Shaping a nanobody against a Sel1 repeat protein

The site on this bacterial Sel1 repeat family protein posed a mixed chemical problem. Its helices and loops set aromatic and aliphatic side chains among charged and polar ones, so a binder had to cover greasy surface without stranding polar groups away from water. Every structure and outcome here was a computed prediction, with no experiment behind it.

Target sequence: MILADYIAGEEANQRGDRQTAFQEFYAAAQKGDGRAYGKLGSMYLYGLGTKKDYHQAYIWFHMGYLTGERESERFRDAASSMMNRKEYLKAVDAAEIQRVKLNLGTEPPQQMPPKPNR

Starting nanobody: QVKLEESGGGSVQTGGSLRLTCAASGRTSSIAAMGWFRQAPGKEREFVSGILVFVGLVGYADSVKGRFTISRDNAKNTVDLQMNSLKPEDTAIYYCAARDGLSRTPSFDKYDYWGQGTQVTVSS

Backbone model:
Amino acid sequence: MILADYIAGEEANQRGDRQTAFQEFYAAAQKGDGRAYGKLGSMYLYGLGTKKDYHQAYIWFHMGYLTGERESERFRDAASSMMNRKEYLKAVDAAEIQRVKLNLGTEPPQQMPPKPNR
Amino acid sequence: QVKLEESGGGSVQTGGSLRLTCAASGRTSSIAAMGWFRQAPGKEREFVSGILVFVGLVGYADSVKGRFTISRDNAKNTVDLQMNSLKPEDTAIYYCAARDGLSRTPSFDKYDYWGQGTQVTVSS
């Protein structure tokens, strides 16, 4: 049931139905499907299927970053560069609220140490 | 720094199909989007289709929705445009374009690198 939203979003994306893709990825992300975080962030950043919204883009790229999507950090930072200081601080606060809601850690998963090399 | 080379253009009758390929070379690791534009004689260049490289989100101009399909091959750094049900109105020079990284004003229709173009001609 939870995974159906993401799959429907991908099907809508493939056919170019941006509004349906946004609605389904939004639903998937709100339910904690991490595959949707970077996609939702991108849709807000570029205004795809929704109005462009750098505040929301920041939040969802930050969620993607916390799940280990390395590109999401770069895109989150790009969204922050489009906001003034007051807007940015509000986005940081909102992202913390969303992180708690999704029960995510405060940092990305840690990589295993490389094997020792003499 | 990025070079784009189009291929697959040519002549076809109404209702036919063509597949365009754009190969990116050079410093491609920072490309954030790739797309296709077209320009008919006496007209402005118009957006046809695009794809966001990181997340695979696609977009189409209304005039080509349902007939054209964009796809990307990550292993080959290529983007294809499958063009079906072609009409004489699709006759144009088709240009591949790529966006380098993230600009101060992110946009689906602003691109930094352009190919030389490939002619598509659709006869009646």

Residues were numbered sequentially along each chain, not by an antibody scheme.

1. The first step changed the nanobody's R to H at position 99, L to R at 102 and P to E at 106, all in CDR3. R99 had grazed target Y46, L102 had rested on target F75 and A78, and P106 on target L45 and Y46. Predicted engagement remained steady, and the start stayed the running best. E106 lay against target M82 while H99 and R102 found no lasting partner, suggesting that the old contacts were replaceable.

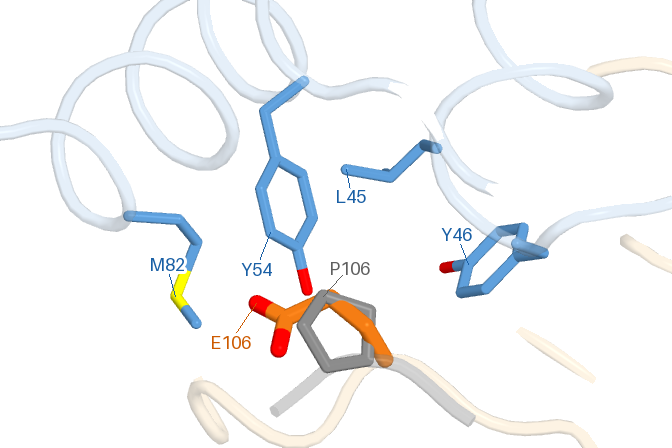
P to E at position 106 near target L45, Y46 and M82, with the old side chain gray, the new orange and target residues blue. Each close-up shows one of several predicted models, with close polar atoms joined by dashes; a bond that most other predictions lack is treated as absent in the text.

2. Next came V to T at position 55 in CDR2 and F to T at 108 in CDR3. V55 had met target K39 through packing and a backbone hydrogen bond, and F108 had touched target L48. The modeled grip tightened, making this the running best. T55 kept both interactions, T108 met target Y46, and binder F54 gained target G38 and F61. Better seating of that ring may have helped, though neither mutation was tested alone.

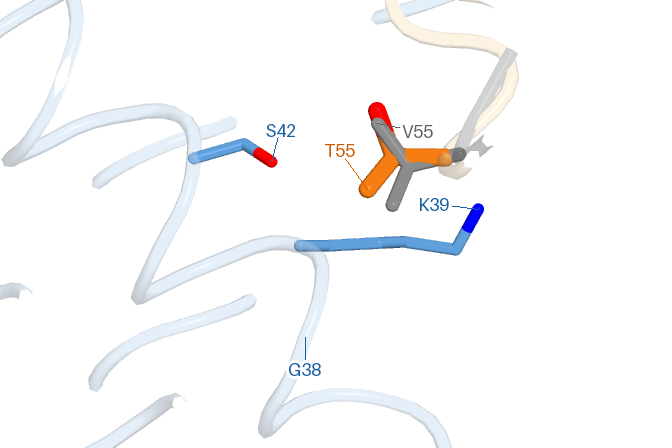
V to T at position 55 near target G38, K39 and S42.

3. This step combined A to N at position 32 in CDR1 with R to W at 104 in CDR3. A32 had brushed target F75, and R104 had lacked a stable partner. The modeled complex suggested looser binding, so both were dropped. N32 hydrogen-bonded to target R74 and W104 touched target L48, but binder P106 left target L45 and Y46. The bulky indole may have displaced the loop.

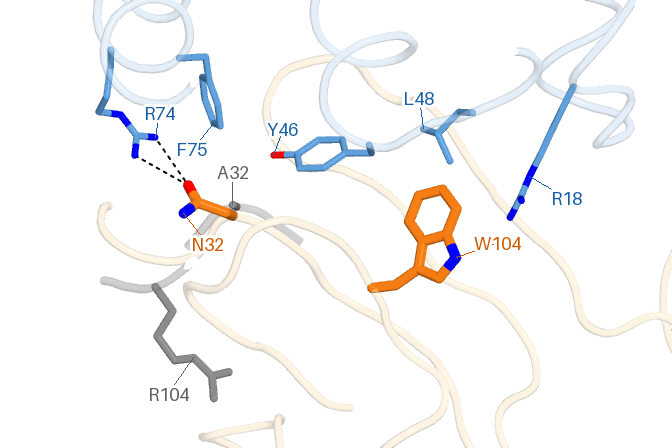
A to N at position 32 and R to W at 104 near target L48, R74 and F75.

4. CDR2 received L to I at position 52 and V to E at 58. L52 had leaned on target Y46, while V58 had touched target N13 and Q14, its backbone hydrogen-bonding to the former. The variant showed a large loss in predicted affinity and was discarded. It could not be placed reliably, so a penalty for burying the new charge was only a guess.

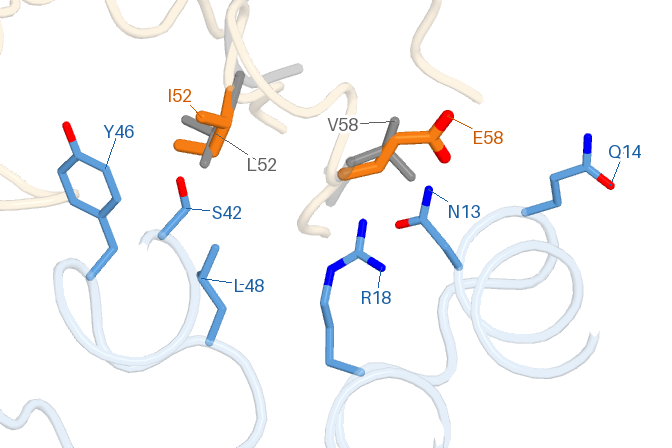
L to I at position 52 and V to E at 58 near target N13, Q14 and Y46.

5. The mutations were L to P at position 102, by then without steady contact, and T to N at 108, which had touched target Y46. Engagement was predicted to hold level, and the running best stood. P102 reached target R74 and F75 without evident benefit, while N108 preserved the tyrosine contact.

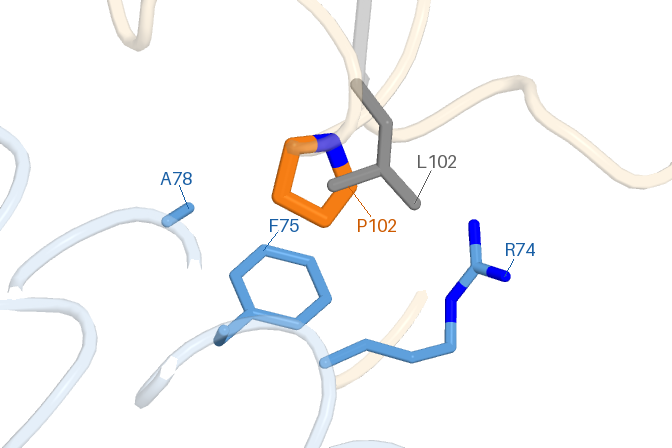
L to P at position 102 near target R74, F75 and A78.

6. This step paired F to L at position 54 with L to F at 57. F54 had nestled among target G38, F61, E69, E71, S72 and F75, and L57 against target N13, K39 and M43. The computed grip loosened sharply, and neither was kept. No dependable complex emerged. Both positions stayed hydrophobic, so shape probably mattered at one or both.

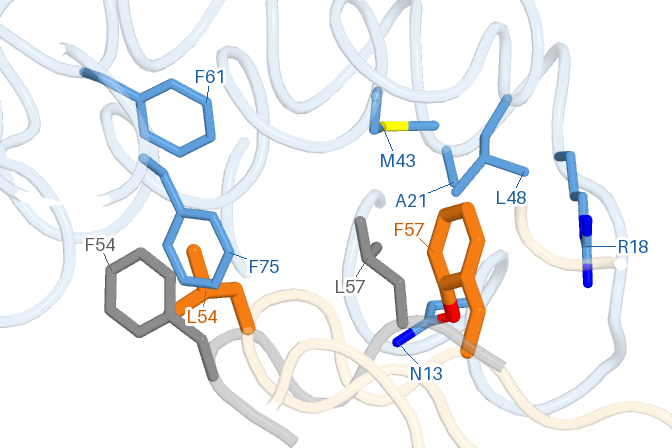
F to L at position 54 and L to F at 57 near target M43, F61 and F75.

7. L to I at position 102 and T to F at 105 altered two CDR3 residues without lasting contacts. The model suggested unchanged binding, and the running best remained. I102 met target R74, F75 and A78, and F105 met target Y46. Binder P106 and T108 lost contacts, perhaps offsetting this packing.

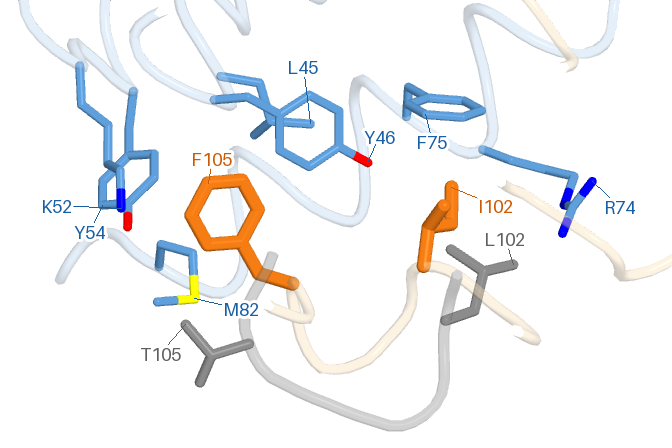
L to I at position 102 and T to F at 105 near target Y46, R74 and F75.

8. Next came T to S at position 55, G to D at 59 and P to M at 106. T55 had held target K39, G59 had grazed target R18, and P106 had covered target L45, Y46 and M82. Predicted affinity fell, and the variant was set aside. S55 kept its contacts, D59 formed a salt bridge with target R18, and M106 moved to target L48. The bridge apparently could not repay the other changes.

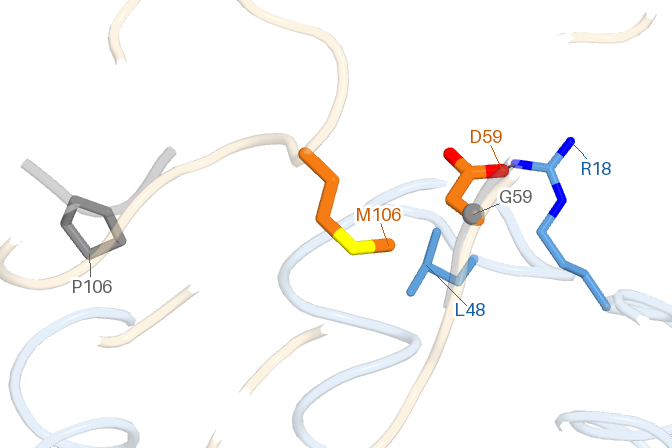
G to D at position 59 and P to M at 106 near target R18 and L48, with the old binder laid onto the new pose.

9. This step made A to N at position 32, S to A at 103 and P to E at 106. A32 had brushed target F75, S103 had lacked a partner, and P106 had covered target L45, Y46 and M82. Predicted engagement intensified, giving a new running best. N32 hydrogen-bonded to target R74, A103 grazed target Y46, and E106 formed a salt bridge with target R18. Pairing both arginines plausibly helped, but N32 and E106 had each appeared earlier without a gain, so context seemed to matter.

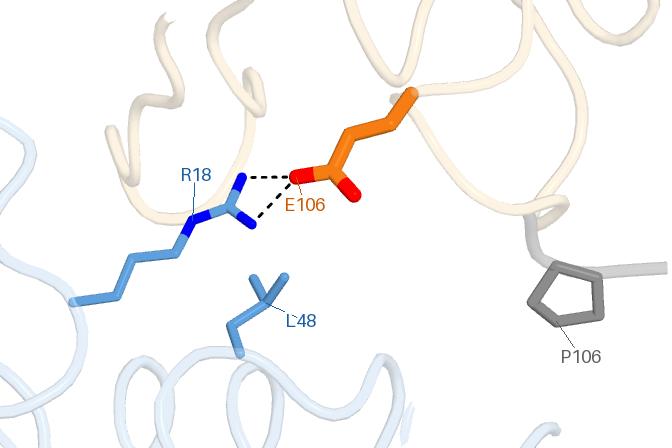
P to E at position 106 near target R18 and L48, with the old binder laid onto the new pose.

10. The mutations were G to L at position 56, L to Q at 57 and E to D at 106. G56's backbone had hydrogen-bonded to target N13, L57 had touched target M43, and E106 had paired with target R18. The modeled grip loosened greatly, and none was retained. With no trustworthy placement, crowding, lost hydrophobic packing and a shorter acid all remained possible causes.

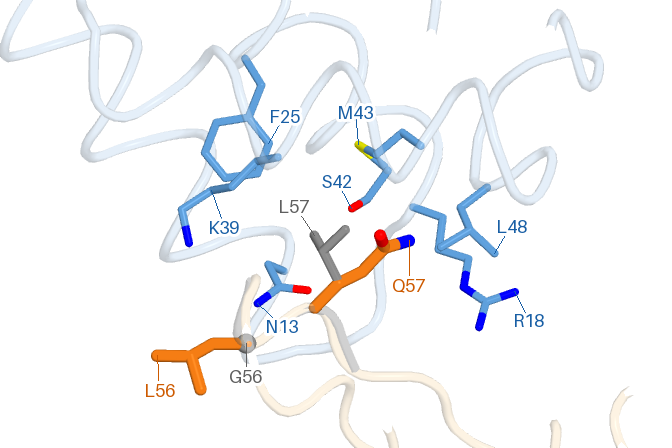
G to L at position 56 and L to Q at 57 near target N13 and M43, with the variant laid onto the earlier pose.

11. CDR2 took F to I at position 54, G to S at 56 and V to P at 58. F54 had occupied the patch around target F61 and F75, while the other two had made backbone hydrogen bonds to target N13. Modeling suggested far looser binding, so the running best stood. The binding geometry was unresolved, although losing an aromatic ring and, with proline, a backbone NH could both have hurt.

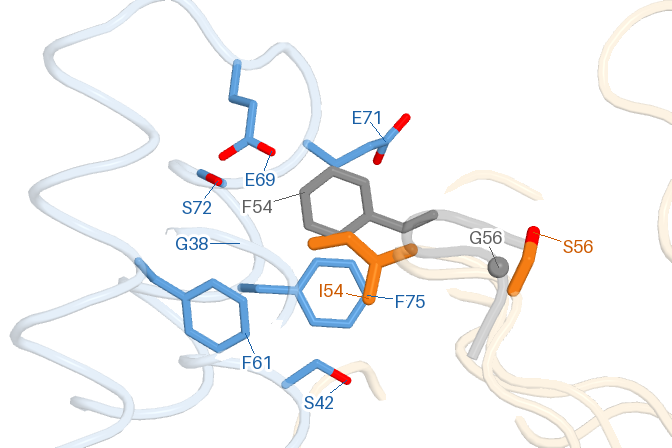
F to I at position 54 and G to S at 56 near target G38, F61 and F75.

12. This step joined L to A at position 52 with R to L at 99. L52 had rested on target Y46, and R99 had no persistent contact. The variant showed a gain in predicted affinity and became the running best. Neither new residue held the target, but binder R104 settled against target Y46, despite the like charge of target R18 nearby. The benefit was probably indirect, perhaps from room for CDR3 to shift.

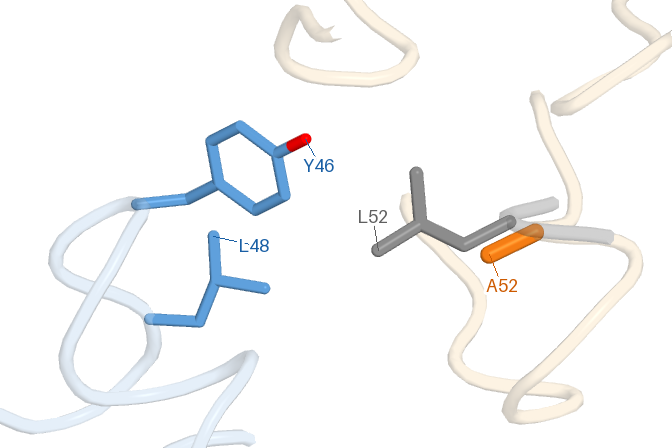
L to A at position 52 near target Y46 and L48.

13. Next came G to N at position 56, whose backbone had bonded to target N13, and A to M at 103, which had grazed target Y46. Predicted engagement faded, and both were dropped. N56 kept the bond and M103 reached target A78 and M82, but binder R104 lost a hydrogen bond to the backbone of target Y46, possibly outweighing the added packing.

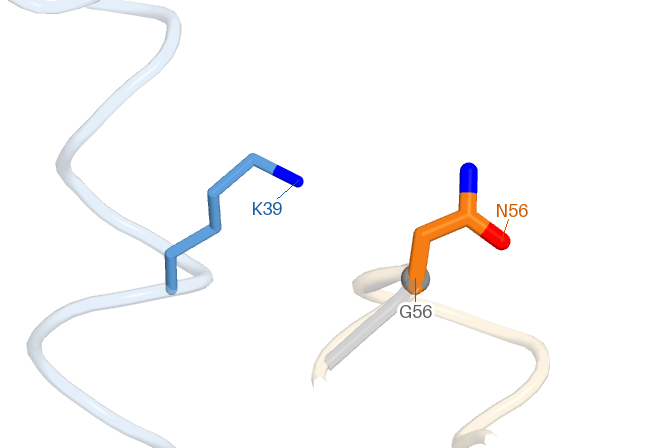
G to N at position 56 near target K39.

14. CDR3 received G to A at position 101 and R to W at 104. G101 had lacked a partner, whereas R104 had lain on target Y46 and L48, hydrogen-bonding to the tyrosine's backbone. The computed grip loosened markedly, and the variant was discarded. A101 only brushed the target, W104 lay on target R18, and binder E106 lost its salt bridge there. The indole may have disrupted both polar links.

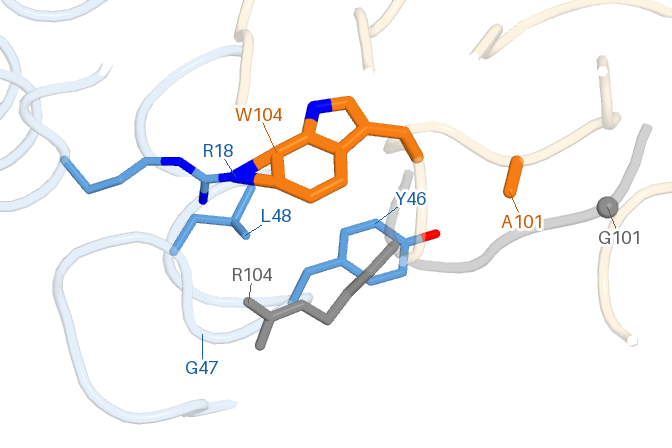
G to A at position 101 and R to W at 104 near target R18, Y46 and L48.

15. G to R at position 59 and A to G at 103 changed residues that had grazed target R18 and Y46, respectively. The modeled complex suggested much looser binding, and neither was kept. R59 touched target L48 close to target R18, G103 made only glancing contacts, and binder V58 and R104 lost hydrogen bonds. Charge repulsion was a plausible contributor.

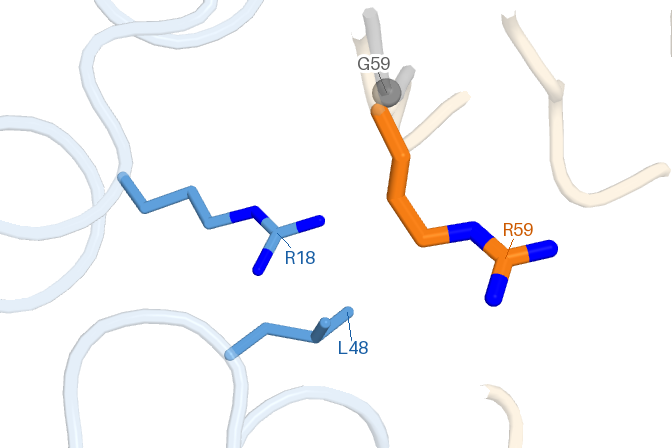
G to R at position 59 near target R18 and L48.

16. This step combined D to E at position 100, which had no steady contact, with R to W at 104, which had held target Y46 and L48. The outcome was a large loss in predicted affinity, leaving the running best unchanged. E100 stayed unengaged, W104 lay on target R18, and binder V58 lost its backbone bond to that arginine, suggesting that the ring disturbed this region.

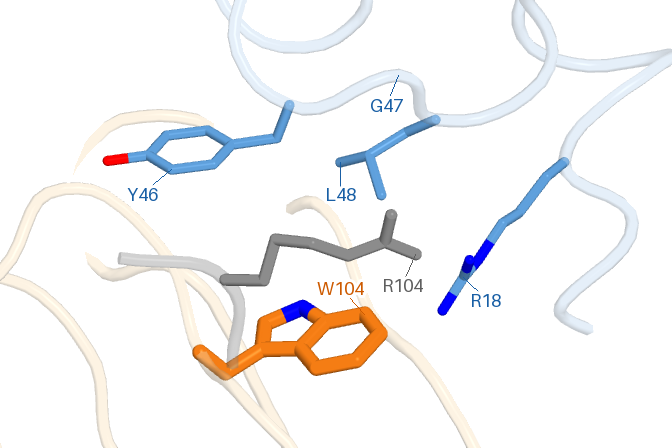
R to W at position 104 near target R18, Y46, G47 and L48.

17. The mutations were V to W at position 53, R to W at 104 and K to G at 110. Only R104 had held the target, at Y46 and L48. Predicted engagement faded steeply, and none was retained. W53 and G110 found no partner, and W104 merely skimmed target L48. Losing the arginine's packing and hydrogen bond probably contributed, though that mutation was never isolated.

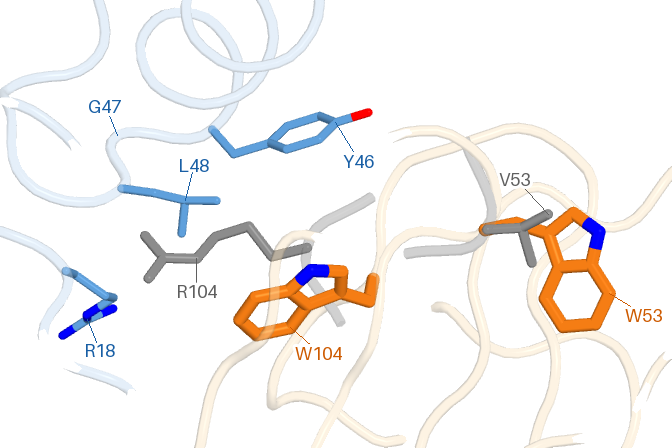
V to W at position 53 and R to W at 104 near target R18, Y46 and L48.

The best design came from step 12 and also carried the mutations of steps 2 and 9. It was predicted to bind far better than the start, with a confidently modeled interface.

Final nanobody: QVKLEESGGGSVQTGGSLRLTCAASGRTSSINAMGWFRQAPGKEREFVSGIAVFTGLVGYADSVKGRFTISRDNAKNTVDLQMNSLKPEDTAIYYCAALDGLARTESTDKYDYWGQGTQVTVSS

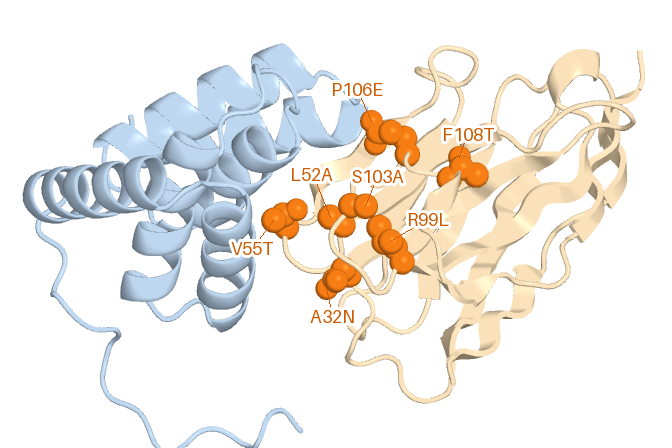
The final complex, with the target pale blue, the binder pale orange and side chains differing from the start as orange spheres.

The predictions favored an interface built on CDR2: aromatic F54 beside target F75, small T55 at target K39, aliphatic L57 on target M43, and G56 and V58 bonding through their backbones to target N13. Around this core they favored a hydrogen-bonding amide at binder position 32 for target R74, an acid at 106 for target R18, and arginine at 104 against target Y46 and L48, alongside alanine at 52 and leucine at 99. Binder position 102 tolerated varied side chains. They disfavored variants that replaced F54, G56, L57 or V58, charged position 59 or put tryptophan at 104, although each of these changes came with others. Extra hydrophobic contact from CDR3 did not reliably improve predicted binding.